Interviewer: What is the target, and where is the site?

Designer: It is a DUF4258 domain-containing protein from Chromatiales. The site spans several strands, neighboring loops and a positively charged helical patch.

Interviewer: The target sequence is: MSNKNKIAQLQLSDKRAREIIREAVLDTSRIQWSKHARKRMRERRITTRQVLDVLSKGKIIEGPVRGTTGDWECTLERFVAGDNVVVVVAIETDSAGQPVIIVTTYHHR

The starting minibinder, 90 residues long, is: DARFRRELRGIRRALRAAGYASPSEMTRAQLTAFFTRFWRASRRRRGLPADDPRAFSFFKFRLDDLLDMYFDGDSTAEQFVESLARLIAR

Predicted structure:
């Protein structure tokens, strides 16, 4: 717990944030899904594949910034099949010091 | 950090001025209207475009998400207000 926030305590460049997110898509063991995000995915019929597509191919439209809980947060957007899909991730460090992302919410427009 | 504290104090003051001691006295619709007005006022004070549709769409998305967590019991009224203050201060 105490060491998992190392990235949250440092400045996080746009380039580094994008790199972390892309690496997580390539190694999905680095992706965690919040309870709230899973609920929204079920309600809106959004698949894991669609979220991964936004993370790998989407544009960061906000962040890295301090999120609502104080961690680093990015918002990504991708226009898919007539809809804008927006995904919010938190960026954290696991107990081994490896960057991980937490999918916290998403939006379907 | 100073902007966060300013927004937090501002939210609390505006709630009292509207006659509410806390969000627990308000419906989802009342909270939505209150924080939308507050967000727009905050942007005007900061010299930011209050009528930017993209900024508003993003704010509304995040507000709805925070409201869901609050009404689902996943956050307290105080946590909800603090999260809104952080969002508005960004």
């Amino acid at each position: 717990m105490s060491n998992k926030n190392k990235i949250a305590q440092l400045q996080l460049s746009d380039k580094r944030a994008r790199e972390i997110i892309r690496e997580a898509v390539l190694d999905t063991s680095r992706i965690q899904w919040s309870k709230h995000a899973r609920k929204r995915m079920r309600e809106r019929r959004i698949t894991t594949r669609q979220v991964l597509d936004v993370l790998s191919k989407g544009k960061i439209i906000e962040g890295p910034v301090r999120g609502t809980t104080g961690d680093w947060e990015c918002t990504l957007e991708r226009f898919v099949a007539g809809d804008n899909v927006v995904v919010v991730v938190a960026i954290e460090t696991d107990s081994a010091g490896q960057p991980v992302i937490i999918v916290t919410t998403y939006h379907h427009r | 950090d100073a902007r966060f504290r300013r927004e937090l104090r501002g939210i609390r003051r505006a709630l009292r001025a509207a006659g509410y001691a806390s969000p627990s006295e308000m419906t989802r619709a009342q909270l939505t209207a209150f924080f939308t007005r507050f967000w727009r006022a905050s942007r005007r004070r900061r010299g930011l475009p209050a009528d930017d549709p993209r900024a508003f769409s993003f704010f509304k998305f995040r507000l709805d998400d925070l409201l869901d967590m609050y009404f689902d019991g996943d956050s307290t009224a105080e946590q909800f207000v603090e999260s809104l203050a952080r969002l508005i201060a960004r």

How should we read the results?

Designer: Every structure and every effect on binding is computed, not measured. Each round mutates the binder and is compared with its parent, the best design so far.

Interviewer: Round 1 is R86W, in helix 4, where the arginine rests against target T68. What happens?

Designer: The design is predicted to bind better, so the mutation stays. Tryptophan covers target R66, G67, T68 and G70, probably because glycines leave backbone exposed for a flat ring to lie on.

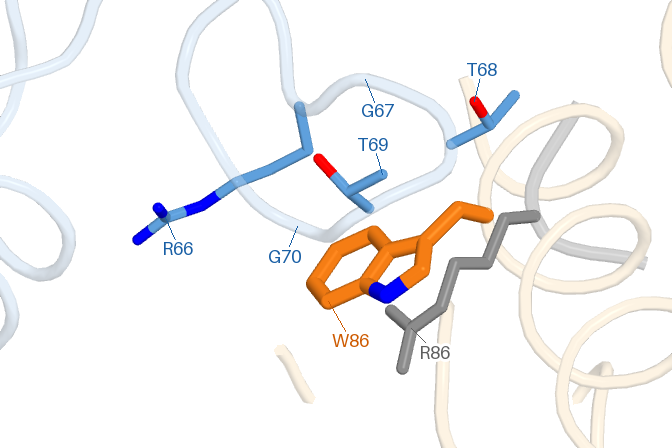
R86W beside target R66 to G70, with the old side chain gray, the new one orange and target residues blue. Here and below, any dashes link polar atoms that lie close in one sampled model; only those that persist from model to model count as bonds in the text.

Interviewer: Round 2 is S57E+S75R, in helix 3 and a loop. Neither serine now has a steady target partner.

Designer: It ranks higher, and both mutations carry forward. E57 forms a salt bridge with target R109, while R75 hydrogen-bonds to target T68. Either contact could explain the gain.

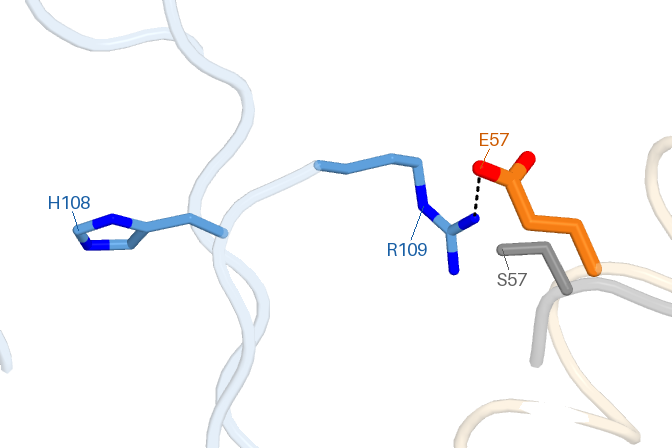
S57E near target H108 and R109.

Interviewer: What about F58R+W86R in round 3? F58, in helix 3, touches target I61 and R109, and W86 covers the stretch around target T68.

Designer: That is predicted to bind far worse. R58 finds no stable partner, and R86 touches target T68, T69 and G70. Replacing rings with positive charges near target arginines likely costs packing and adds repulsion.

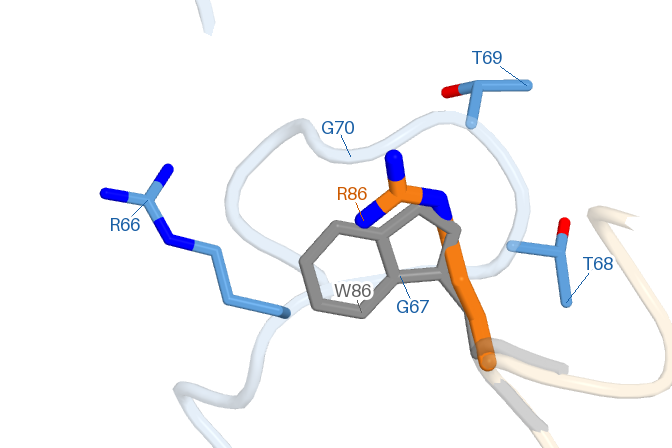
W86R beside target R66 to G70.

Interviewer: Round 4 is D72Y+L87H. D72 in helix 3 pairs with target K39, and L87 in helix 4 grazes target T68.

Designer: It ranks far lower, and the binder cannot be placed reliably. Losing the salt bridge or disturbing helix 4 might be responsible.

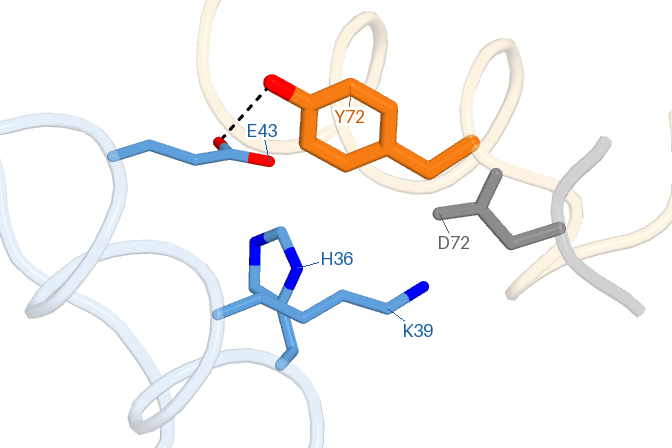
D72Y near target H36, K39 and E43.

Interviewer: Round 5 is L66M+R90Q. L66 in helix 3 touches target T68. The terminal R90 forms salt bridges with target E62 and E73 and leans on V65.

Designer: The pair is predicted to destabilize the complex. M66 keeps its contact, while Q90 still touches target V65 and hydrogen-bonds to E73 and the R66 backbone. Neutral hydrogen bonds may not repay the lost charge pairing, though M66 or shifted packing at binder F58 and R62 could contribute.

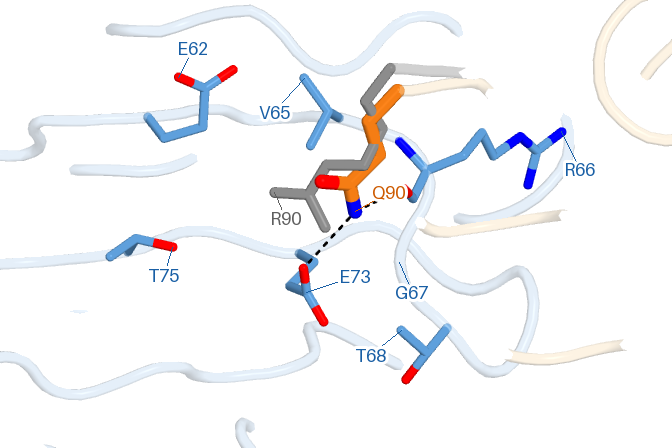
R90Q among target E62, V65, R66 and E73.

Interviewer: In round 6, F61R+L87K changes the helix 3 ring lying on target V88, T105, Y106 and H107, and the leucine brushing target T68.

Designer: Predicted binding is much worse, with no dependable arrangement of the complex. Burying a charge against that largely nonpolar patch is probably costly, but L87K may also matter.

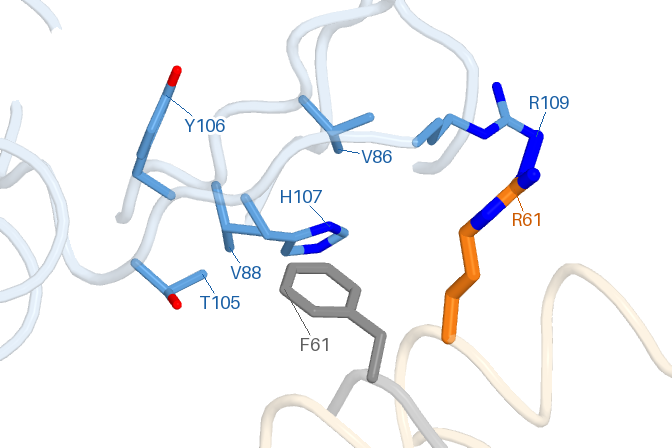
F61R near target V88, T105, Y106 and H107.

Interviewer: Round 7 is E57D+R75S. E57 packs and pairs with target R109, and R75 hydrogen-bonds to target T68.

Designer: This ranks lower. The shorter D57 retains the salt bridge without the packing, and S75 loses the hydrogen bond. Reach may matter at either position.

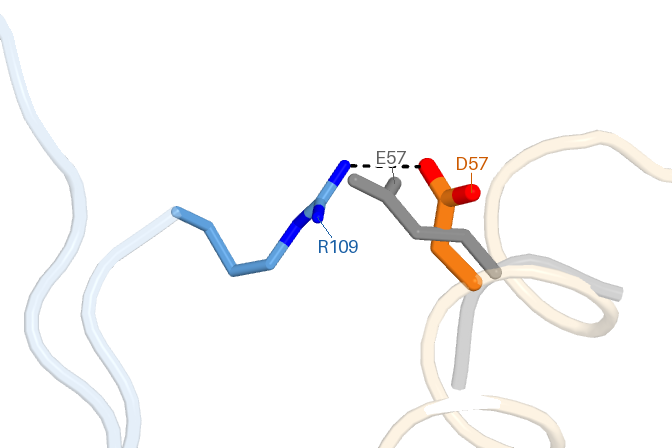
E57D beside target R109.

Interviewer: And round 8, L84N? That helix 4 leucine has no lasting target contact.

Designer: The ranking is essentially unchanged, so leucine stays. Asparagine makes no steady contact either, which likely explains the tolerance.

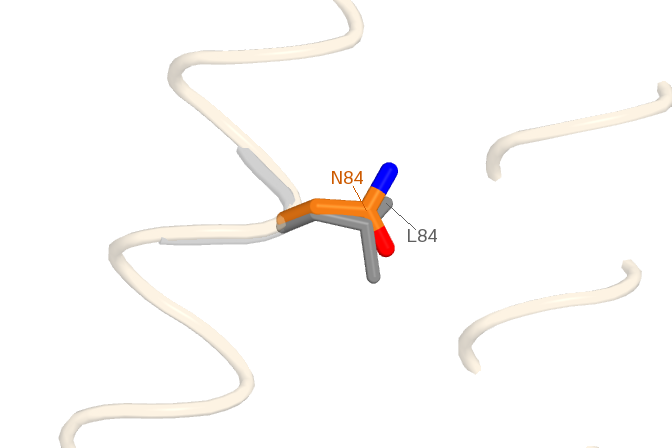
L84N, with no target residue close enough to draw.

Interviewer: Round 9, R54M+E57A, changes helix 3 residues that form salt bridges with target E77 and R109, respectively.

Designer: It is predicted to bind worse. M54 only skims target R109, and A57 has no steady partner. Both bridges vanish together, so their contributions cannot be separated.

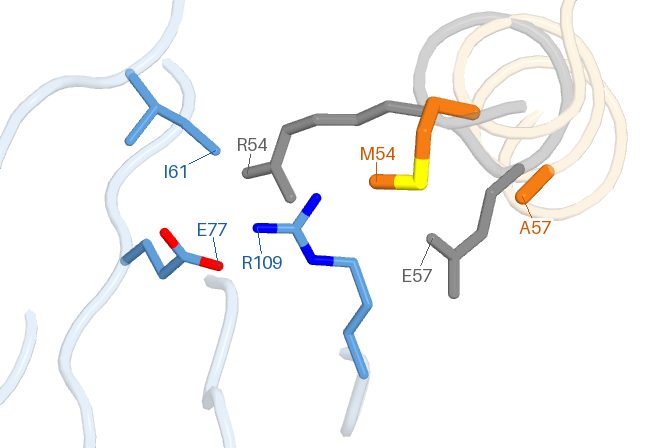
R54M+E57A near target I61, E77 and R109.

Interviewer: Round 10 is M69Q+D74N. M69 in helix 3 lies against target H36, and the loop residue D74 pairs with target K35.

Designer: These mutations are predicted to destabilize the complex. Q69 still meets target H36, but N74 hardly reaches K35. The lost salt bridge is a plausible cause, as is the more polar side chain at 69.

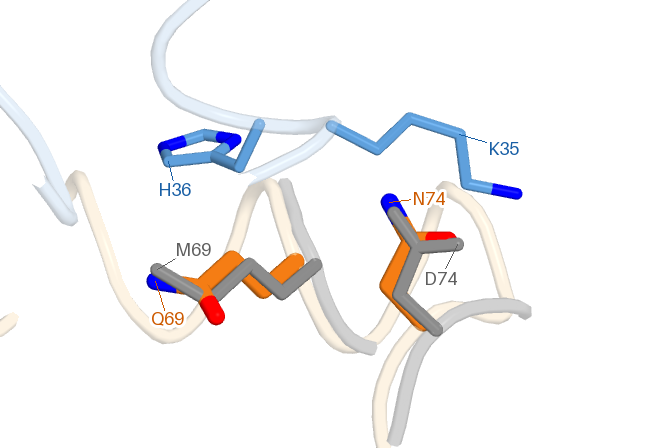
M69Q+D74N beside target K35 and H36.

Interviewer: Round 11 is W86Q, replacing the ring over target R66, G67, T68 and G70.

Designer: It ranks far lower. Glutamine touches target T68 and hydrogen-bonds to the G67 backbone, apparently a poor exchange for broad aromatic packing.

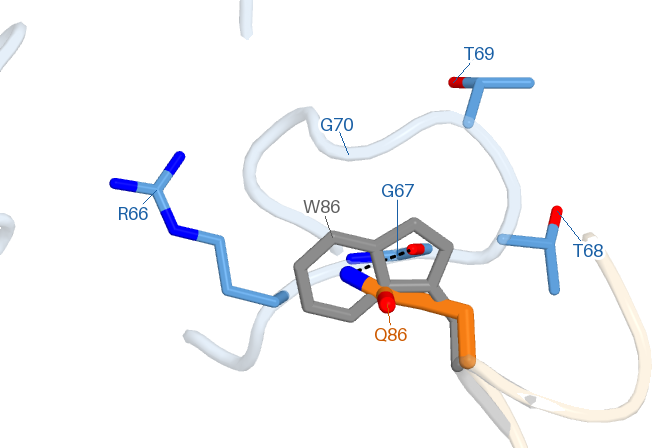
W86Q beside target R66 to G70.

Interviewer: Round 12 is R90Y, at the arginine touching target V65 and bridging E62 and E73.

Designer: The variant is predicted to bind much worse. Tyrosine rests on target R66 instead, and both bridges are gone. This single mutation suggests that the acidic pair needs a positive partner.

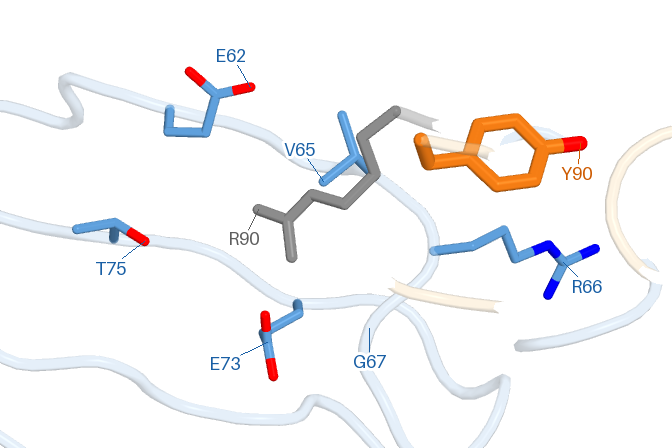
R90Y among target E62, V65, R66 and E73.

Interviewer: Round 13 is F61R+R75H, changing the ring on the target's V88 patch and the arginine bonded to target T68.

Designer: It ranks much lower, with no trustworthy placement. Both variants containing F61R behave this way, which casts suspicion on it, although neither isolates it.

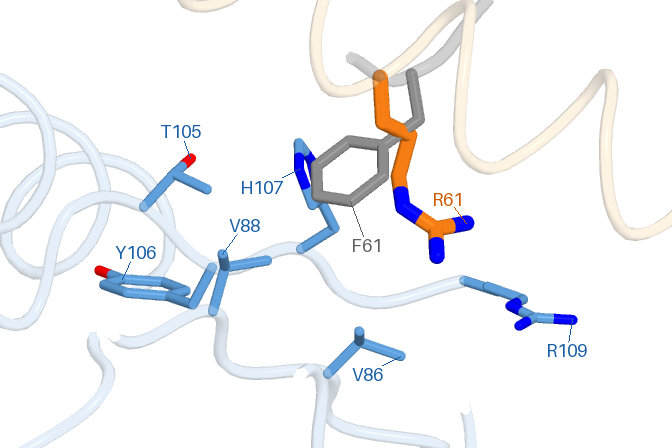
F61R near target V88, T105, Y106 and H107.

Interviewer: Round 14 is R62N+S83T. R62 in helix 3 pairs with target E73. S83 in helix 4 touches target T68 and hydrogen-bonds to its backbone.

Designer: This is predicted to destabilize the complex greatly, and the new contacts are uncertain. Lost charge pairing or crowding by the branched threonine could be the cause.

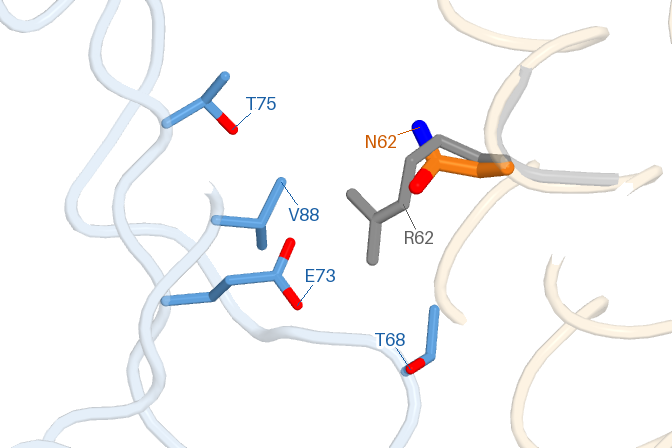
R62N laid onto the earlier design's pose, near target T68, E73, T75 and V88.

Interviewer: Round 15 is F61L, at the ring contacting target V88, T105, Y106 and H107.

Designer: It is predicted to bind worse. Leucine touches target H107 and R109 but leaves the rest of the patch. Binder D65 also trades packing on target H36 for a hydrogen bond to H107. A smaller hydrophobic side chain seems unable to span this surface.

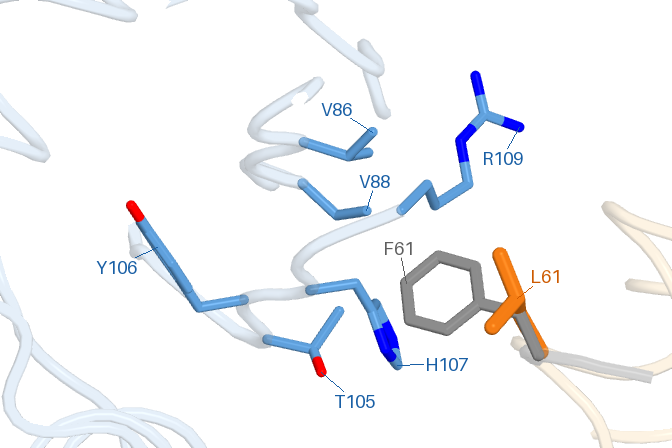
F61L near target V88, T105, H107 and R109.

Interviewer: Round 16 is R54K+L87M. R54 pairs with target E77, and L87 lightly touches target T68.

Designer: It ranks lower. K54 loses the bridge and sits near the positive target R109, which binder E57 no longer packs against. M87 has no steady contact. Repulsion may contribute, even though the swap at 54 preserves charge.

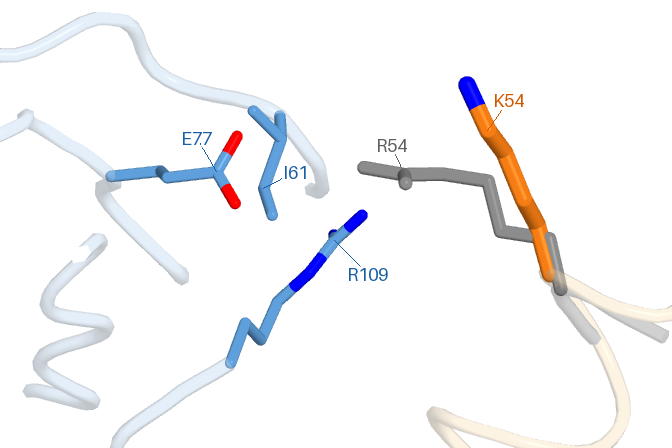
R54K near target I61, E77 and R109.

Interviewer: Round 17 is S83N+R90N. S83 bonds to the target's T68 backbone, and R90 bridges its E62 and E73.

Designer: Predicted binding is far worse, and the binder's position is unresolved. That fits the other replacements of R90, though S83N may add to the loss.

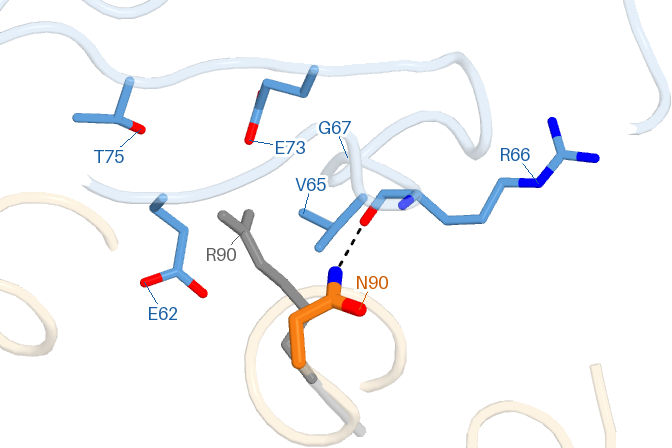
R90N among target E62, V65, R66 and E73.

Interviewer: Round 18 is D64P+S83A. D64 in helix 3 just reaches target R40, while S83 packs and hydrogen-bonds at target T68.

Designer: The pair is predicted to stabilize the complex and is kept. P64 has no steady target contact, and A83 keeps the packing without the hydrogen bond. Elsewhere, binder R54 pairs with target E62, R75 bonds to the target's T68 backbone and L87 settles against that threonine, while binder E57 and F58 lose some packing. A small repositioning may help, but the contacts do not explain a gain with proline, which usually strains helices.

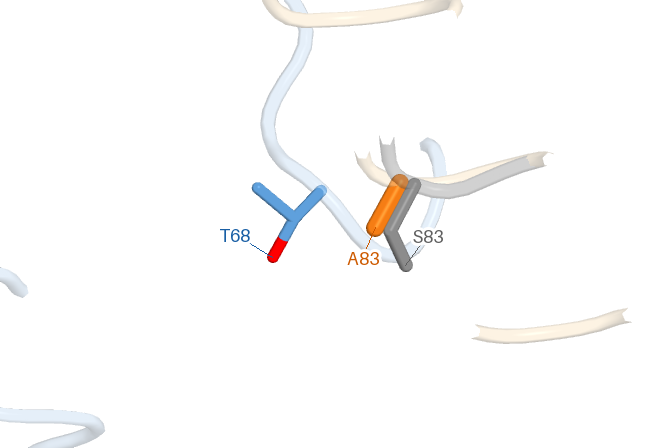
S83A beside target T68.

Interviewer: Which design is best overall?

Designer: The one carrying S57E+D64P+S75R+S83A+R86W. It ranks far higher than the start, with a confidently predicted interface.

Its sequence is: DARFRRELRGIRRALRAAGYASPSEMTRAQLTAFFTRFWRASRRRRGLPADDPRAFEFFKFRLPDLLDMYFDGDRTAEQFVEALAWLIAR

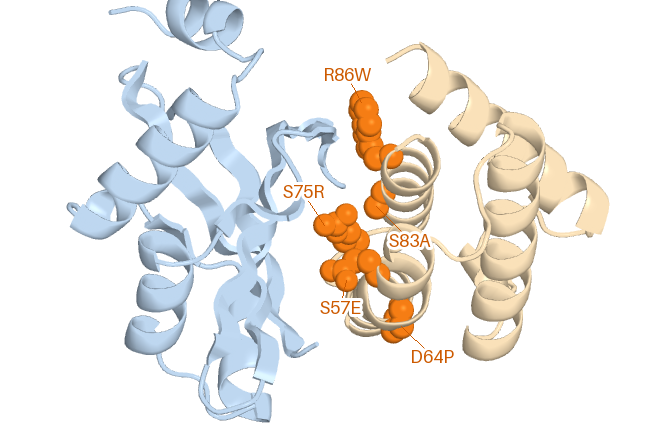
The final complex, with the target pale blue, the binder pale orange and side chains that differ from the start as orange spheres.

Interviewer: So what does this target want from a binder?

Designer: The predictions favor phenylalanine at binder position 61, over target V88, T105 and H107, tryptophan at 86, along target R66 to G70, and arginine at 90, bridging target E62 and E73. Single mutations support all three.

The surrounding pattern is less certain, resting on paired mutations or modelled contacts alone. Acidic binder residues meet positive target ones: E57 with R109, D65 and D68 with R40, D72 with K39, and D74 with K35. Binder R54 and R62 pair with target glutamates. Target T68 takes hydrogen bonds from binder R75 and packing from L66, L87 and a small residue at 83.

The predictions argue against shrinking or charging the aromatic anchors, removing the charge at 90, and assuming that a new hydrogen bond can replace broad packing or a salt bridge.